A tyrosine in a loop, just past the end of a helix, is the landmark of this site on the hydrogenase maturation factor HypA from Gammaproteobacteria. Around it lie the helix itself and the strand that ends the target chain. The binder is a 67-residue minibinder. Every structure and binding effect described here is a computed prediction, and none has been measured.

Target sequence: MHELSLCQQLLAIVQEQALLQGYRRIKTIYLAVGTLALLEKSAMNLSFDVCAKGTIAEGAELKYVDVPATATCQACQLVVTIHQRYQACPYCHQYLLHVQQGNELIIKAMEAY

Starting binder: EKDIAAIIFFPDEGATLTLRYKDGKLYAELRRGGDKYGKPIYKDFKKLTVEELIEEAEKIYEELKKQ

Computed backbone of the complex, before any changes:
């Protein structure tokens, strides 16, 4: 289950940083979600509630920011916006795009106390 | 009353920026590789939301990194 594995990784990161800095509760986690990421937000919220139970992140709110997908064309070195994982470069029309961002979930910030 | 901090992640840099308000001033602490660097930031006396701070975070990070 993709969302459950992401939640476990997310929790490990945020708990480690919050405890390292001396905080005892996580209130909110801000997530950047790429438009190419295959993420169902309602499934992510459910998985997070399950994984966070009994931790300092229990009850924390997940807030999502959608991030456009971009890729670097290996032929012309331009950074371009993409709508599919496999598409031609819109400028040189070669299939040499390397996805730069927008295909994963990134932790941007959290609120802690 | 609890003090709430915003902890902003810079994963490509291996860093976090922790921001909180105290006495009408924004305080910032940069942690990188286990070390911490920080000073009060006085140019933003208005209390910002965490969403606003995320938008400003790269600028604040670069200002602290110069130190």
């Amino acid at each position: 289950m993709h969302e459950l594995s992401l939640c476990q990784q997310l929790l490990a990161i945020v708990q480690e940083q919050a405890l390292l800095q001396g905080y005892r509760r996580i209130k909110t986690i801000y997530l950047a979600v790429g438009t190419l990421a295959l993420l169902e937000k309602s499934a992510m919220n459910l998985s997070f509630d399950v994984c966070a139970k009994g931790t300092i992140a229990e009850g924390a709110e997940l807030k999502y920011v959608d991030v456009p997908a971009t890729a670097t064309c290996q032929a012309c070195q331009l950074v371009v916006t993409i709508h599919q994982r496999y598409q031609a470069c819109p400028y040189c029309h070669q299939y040499l795009l390397h996805v730069q961002q927008g295909n994963e979930l990134i932790i941007k910030a959290m609120e802690a106390y | 009353e609890k003090d709430i901090a915003a902890i902003i992640f810079f994963p490509d840099e291996g860093a976090t920026l922790t921001l909180r308000y105290k006495d009408g001033k924004l305080y910032a602490e940069l942690r990188r590789g286990g070390d911490k660097y920080g000073k009060p930031i006085y140019k933003d006396f208005k209390k910002l939301t965490v969403e606003e701070l995320i938008e400003e975070a790269e600028k604040i990070y670069e200002e602290l990194k110069k130190q």

In the starting model, the binder's first strand pairs with the target's last. Backbone hydrogen bonds join binder Ala5, Ile7 and Phe9 to target Ala112, Met110 and Lys108, respectively, and the first two also rest against the landmark, Tyr23. Binder Thr16, Thr18 and Arg31 meet the target helix at Gln21, while Val50, Glu51 and Ile54 of the binder's helix gather around target Tyr30. Each candidate carries one substitution and is compared with the parent sequence, the best design up to that point.

## Candidate 1: Ile8Gly

With Ile8Gly, the design is expected to be a much weaker binder. Ile8, in the binder's first strand, only grazes target Lys108 and Ala109, yet the glycine variant yields no reliable model of the complex. Such light contact hardly explains the result. Glycine's flexibility may unsettle a strand that needs to stay extended.

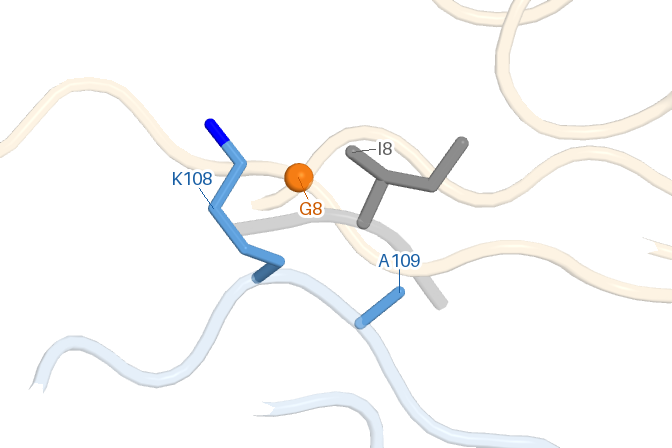
Ile8Gly laid onto the parent's pose beside target Lys108 and Ala109, with the old side chain gray, the new residue orange and the target's residues blue. Here and below, any dashes link polar atoms that lie close in one sampled model; the text counts only contacts that most of the models share.

## Candidate 2: Ile7Arg

The calculation strongly disfavors Ile7Arg. In the parent sequence, Ile7 lies against target Tyr23 and Met110 and hydrogen bonds to the Met110 backbone. With arginine, the binder cannot be placed with confidence. An aromatic ring and a thioether make a largely nonpolar surface, which probably suits isoleucine better than a long, charged side chain.

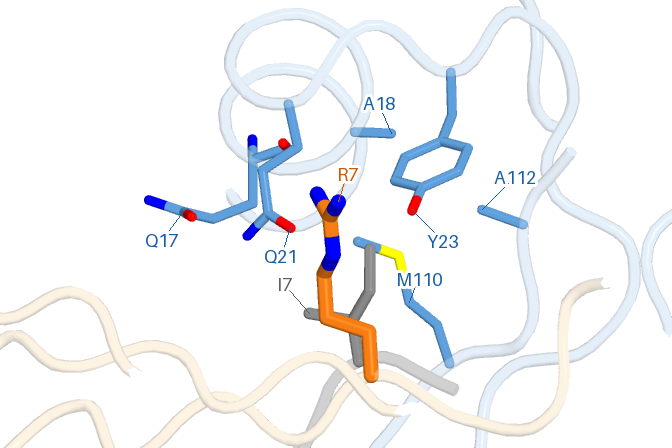
Ile7Arg laid onto the parent's pose among target Gln17, Ala18, Gln21, Tyr23, Met110 and Ala112.

## Candidate 3: Ile7Glu

Ile7Glu is also expected to give a far weaker binder. No dependable pose emerges to replace isoleucine's contacts with target Tyr23 and Met110. Since both charges fare badly, the likely problem is the loss of a hydrophobic fit, compounded by the cost of drawing a charged group out of water.

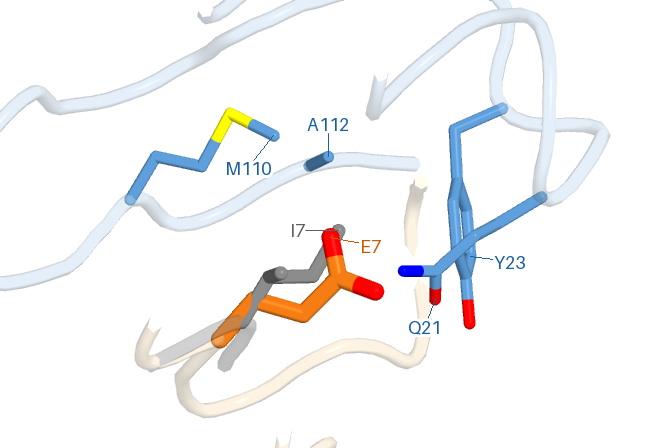
Ile7Glu laid onto the parent's pose near target Gln21, Tyr23, Met110 and Ala112.

## Candidate 4: Phe9Ala

Phe9Ala is heavily disfavored by the calculation. Binder Phe9, in the first strand, touches Gln17 on the target helix and the strand residues Ile107, Lys108, Ala109 and Met110. The alanine variant has no well-defined bound position. Alanine could still offer the backbone hydrogen bond to Lys108, so the missing ring, which spans helix and strand, is the probable cause.

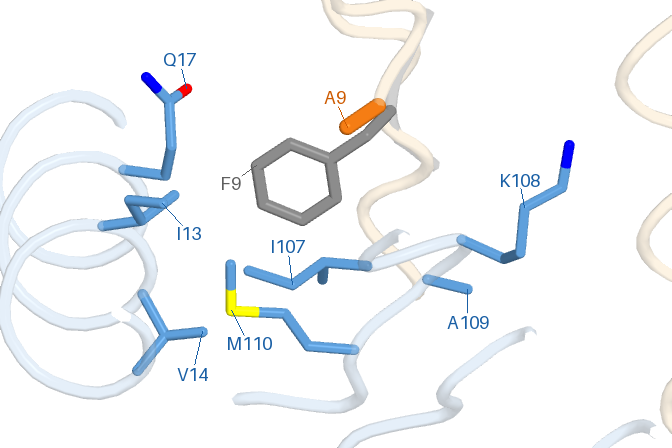
Phe9Ala with target Ile13, Val14, Gln17, Ile107, Lys108, Ala109 and Met110.

## Candidate 5: Pro11Leu

Pro11Leu makes a candidate that is expected to be a weaker binder. Pro11, in the loop after the binder's first strand, brushes target Ile106, whereas leucine finds no lasting contact. The pose shifts: binder Ala6 takes up contacts with target Tyr23 and Ala112, Ile7 leaves Tyr23, and Asp3 replaces Lys2 and Ile4 against Tyr113. Leucine may alter the loop's shape enough to disturb the strand's alignment.

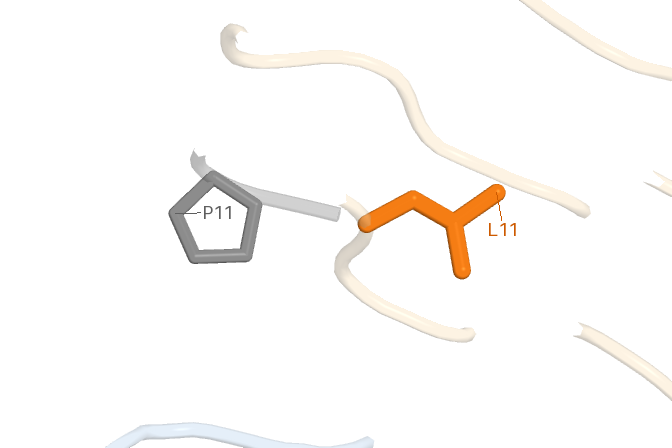
Pro11Leu with the parent binder laid onto the new pose and no target residue close enough to be drawn.

## Candidate 6: Ile7Tyr

For Ile7Tyr, the calculation is strongly unfavorable. Isoleucine's fit against target Tyr23 and Met110 gives way to an uncertain placement of the whole binder. Tyrosine is neutral and offers ample nonpolar surface, so charge cannot be the whole story here. Its rigid ring and hydroxyl probably suit the space poorly.

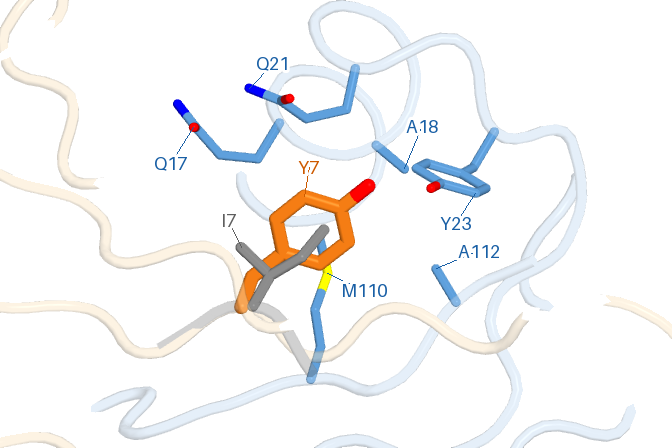
Ile7Tyr among target Gln17, Ala18, Gln21, Tyr23, Met110 and Ala112.

## Candidate 7: Ala5Pro

The Ala5Pro candidate is expected to be a much weaker binder. Ala5, early in the binder's first strand, touches target Tyr23 and forms a backbone hydrogen bond with Ala112. Proline keeps neither interaction and rests on Tyr113 in a shifted pose, in which binder Lys2 and Ile4 lose Tyr113 and Ile7 loses Tyr23. Proline has no amide hydrogen to donate, which plausibly frays the strand pairing.

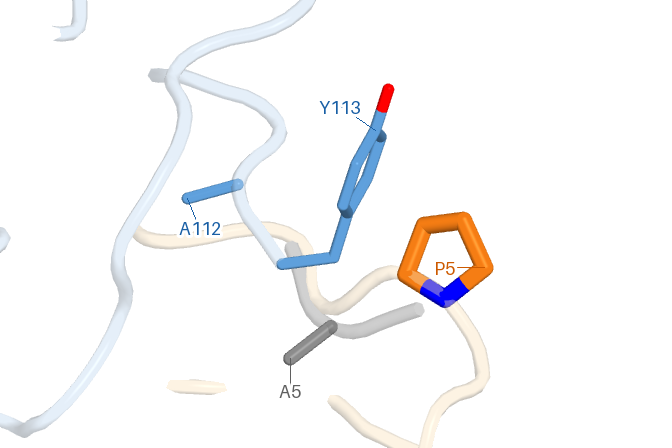
Ala5Pro near target Ala112 and Tyr113, with the parent binder laid onto the new pose.

## Candidate 8: Ile8Trp

Ile8Trp is disfavored by a wide margin in the calculation. Tryptophan settles against target Ala109, which isoleucine only grazed, and binder Phe9 gains a contact with Ile13. In the binder's helix, however, Val50 loses target Glu111 and Ile54 loses Ala109. The bulky indole may prop that helix away from the target, so a local gain comes at a greater cost elsewhere.

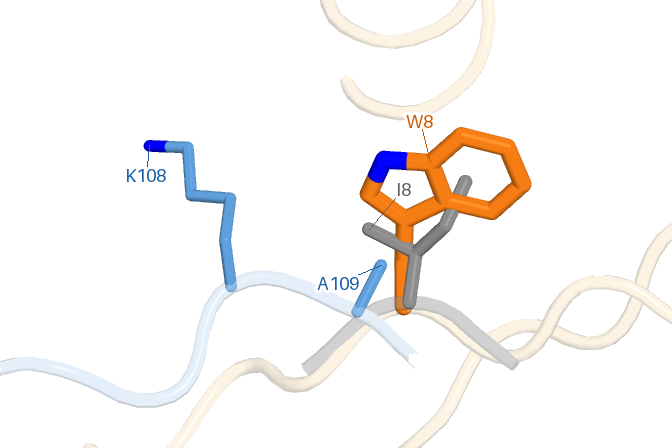
Ile8Trp beside target Lys108 and Ala109.

## Candidate 9: Ile8Glu

The calculation rates Ile8Glu about level with the parent sequence, and it is not carried forward. In a shifted pose, glutamate trades isoleucine's faint contacts for packing against target Gln17, Tyr23 and Met110, with hydrogen bonds to the first two and to the Met110 backbone. Binder Ala6 and Phe10 engage Tyr23 and Gln17, respectively, while Ala5 and Ile7 leave Tyr23 and Lys2 leaves Tyr113. The strand appears to slip by one residue, so this result says little about glutamate in the original arrangement.

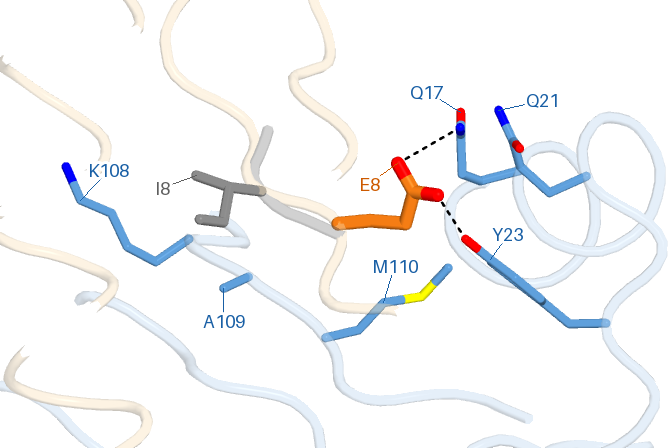
Ile8Glu with target Gln17, Gln21, Tyr23, Lys108, Ala109 and Met110.

## Candidate 10: Ala5Phe

A far weaker binder is expected from Ala5Phe. Alanine sets a methyl group against target Tyr23 while its backbone pairs with Ala112, but phenylalanine gives no trustworthy pose. Unlike proline, it retains the amide hydrogen, which suggests that this position also has little room for a large side chain.

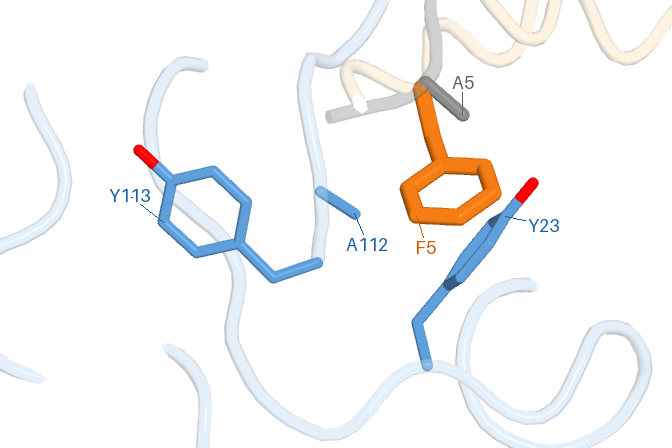
Ala5Phe near target Tyr23, Ala112 and Tyr113.

## Candidate 11: Ile8Asp

Ile8Asp is strongly disfavored by the calculation. Where isoleucine sat lightly beside target Lys108 and Ala109, aspartate leaves the complex without a credible model. Charge alone cannot account for this, since glutamate was tolerated. Aspartate is a poor strand former and may be too short to make the hydrogen bonds that glutamate finds in its shifted pose.

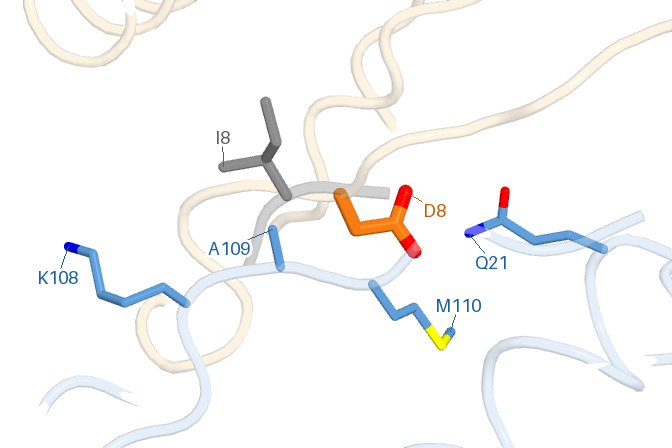
Ile8Asp laid onto the parent's pose near target Gln21, Lys108, Ala109 and Met110.

## Candidate 12: Ile7Gly

With Ile7Gly, the design is expected to be a much weaker binder. The side chain that lay against target Tyr23 and Met110 is gone, and no convincing pose remains. Together with arginine, glutamate and tyrosine, this points to a need for a medium-sized, nonpolar residue, with isoleucine's preference for strands probably helping too.

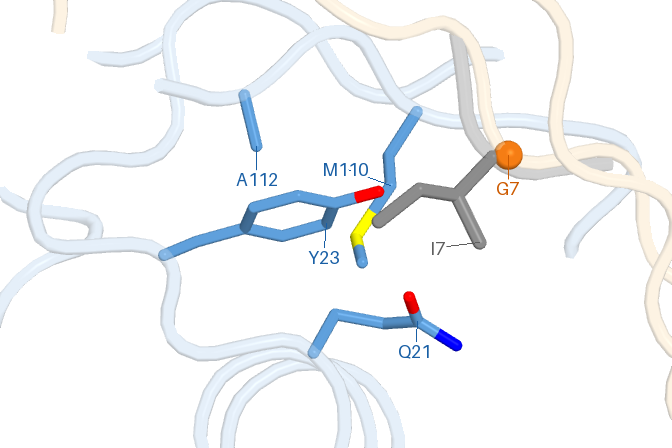
Ile7Gly with target Gln21, Tyr23, Met110 and Ala112.

## Candidate 13: Lys2Gly

Lys2Gly is neither favored nor disfavored to any real extent by the calculation, so the parent sequence stands. Lys2, in the binder's N-terminal loop, leans on target Tyr113. Glycine makes no persistent contact, while binder Ile4 picks up target Lys27. The lysine contact seems dispensable, as might be expected at a mobile chain end.

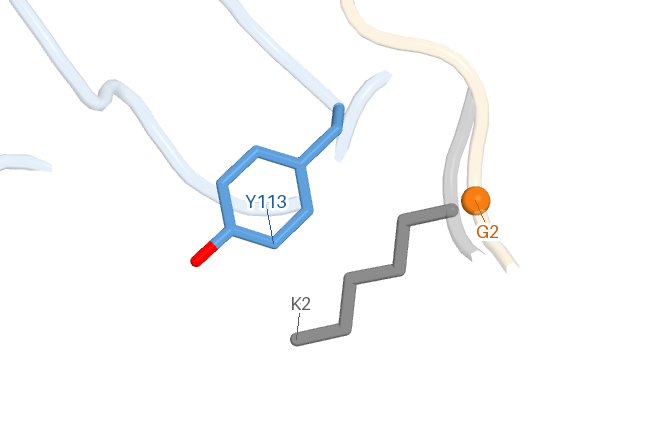
Lys2Gly beside target Tyr113.

## Candidate 14: Pro11Thr

The Pro11Thr candidate is expected to bind about as well as the parent sequence and is not adopted. Threonine loses proline's slight touch on target Ile106, and the pose moves. Binder Ala5 replaces Ile4 against Tyr113, Ala6 engages Tyr23 and Ala112, and Ile7 gives up Tyr23 and its hydrogen bond to Met110. Both substitutions at Pro11 shift the pose, suggesting that proline helps set the alignment. The contacts do not explain why threonine fares better than leucine.

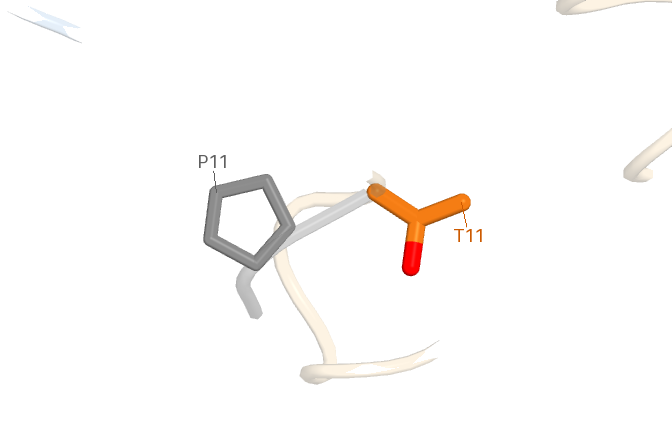
Pro11Thr with the parent binder laid onto the new pose and no target residue near enough to be shown.

## Candidate 15: Ile4Pro

Ile4Pro is favored by the calculation and enters the parent sequence. Ile4, in the loop leading into the binder's first strand, touches target Glu111 and Tyr113. Proline keeps only Tyr113, and binder Lys2 loses its contact with that residue. Added contact is therefore not the explanation. Proline may stiffen the approach to the strand while sitting well against the aromatic ring, and here, unlike at position 5, it removes no hydrogen bond to the target.

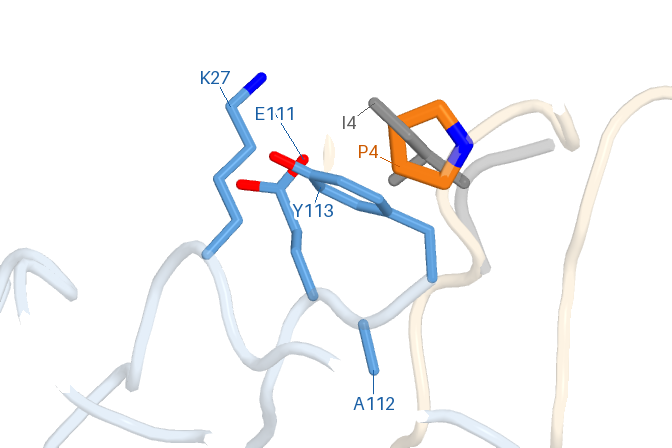
Ile4Pro with target Lys27, Glu111, Ala112 and Tyr113.

## Candidate 16: Lys66Asn

Adding Lys66Asn is expected to give a stronger binder than the parent sequence containing Pro4, and the substitution is kept. The position lies at the C-terminal end of the binder's helix, where neither lysine nor asparagine holds a contact with the target. The contacts offer no explanation, although an indirect effect on the helix end or the overall charge is possible.

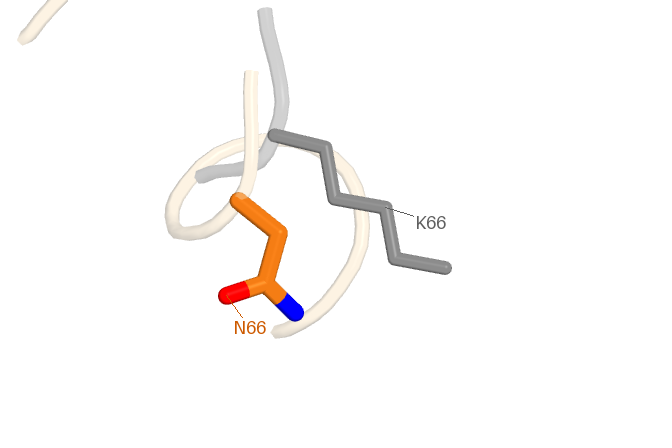
Lys66Asn, with no target residue close enough to be drawn.

## What this target asks of a binder

The best design overall combines Ile4Pro and Lys66Asn. It is expected to be a much stronger binder than the starting design, and its interface is modelled with confidence.

Final binder: EKDPAAIIFFPDEGATLTLRYKDGKLYAELRRGGDKYGKPIYKDFKKLTVEELIEEAEKIYEELKNQ

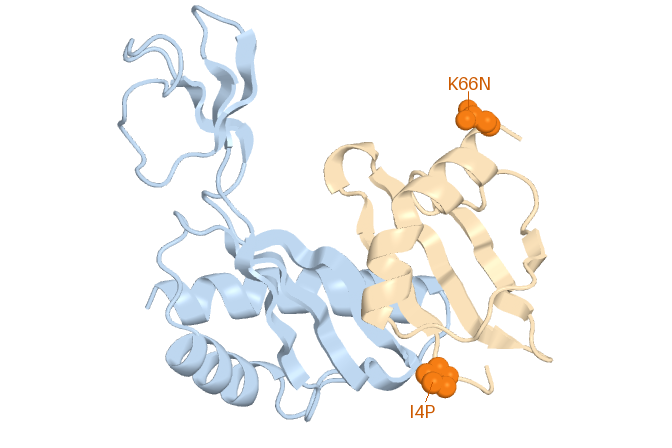
The whole final complex, with the target pale blue, the binder pale orange and the side chains that differ from the start as orange spheres.

The predictions favor a binder strand paired with target Lys108, Met110 and Ala112. Along it, they favor a small residue with a free amide hydrogen at position 5 beside target Tyr23, a branched nonpolar one at 7 against Tyr23 and Met110, and an aromatic ring at 9 between the target's helix and strand. Isoleucine suits position 8, where it rests on target Ala109 in the final model. Proline is favored at position 4, against target Tyr113, and appears to steady the pose at 11.

Supporting contacts come from binder Thr16 and Thr18, which hydrogen bond to target Gln21, and from Val50, Glu51 and Ile54 around target Tyr30, with Glu51 also forming a salt bridge to Lys63. These binder positions were not varied, so their individual worth is unknown.

The calculation disfavors proline or phenylalanine at binder position 5, a charge, tyrosine or glycine at 7, and glycine, tryptophan or aspartate at 8. It also disfavors alanine at 9 and, less severely, leucine at 11. Above all, the predictions favor keeping the paired strand and its closely fitted side chains intact while refining the residues outside it.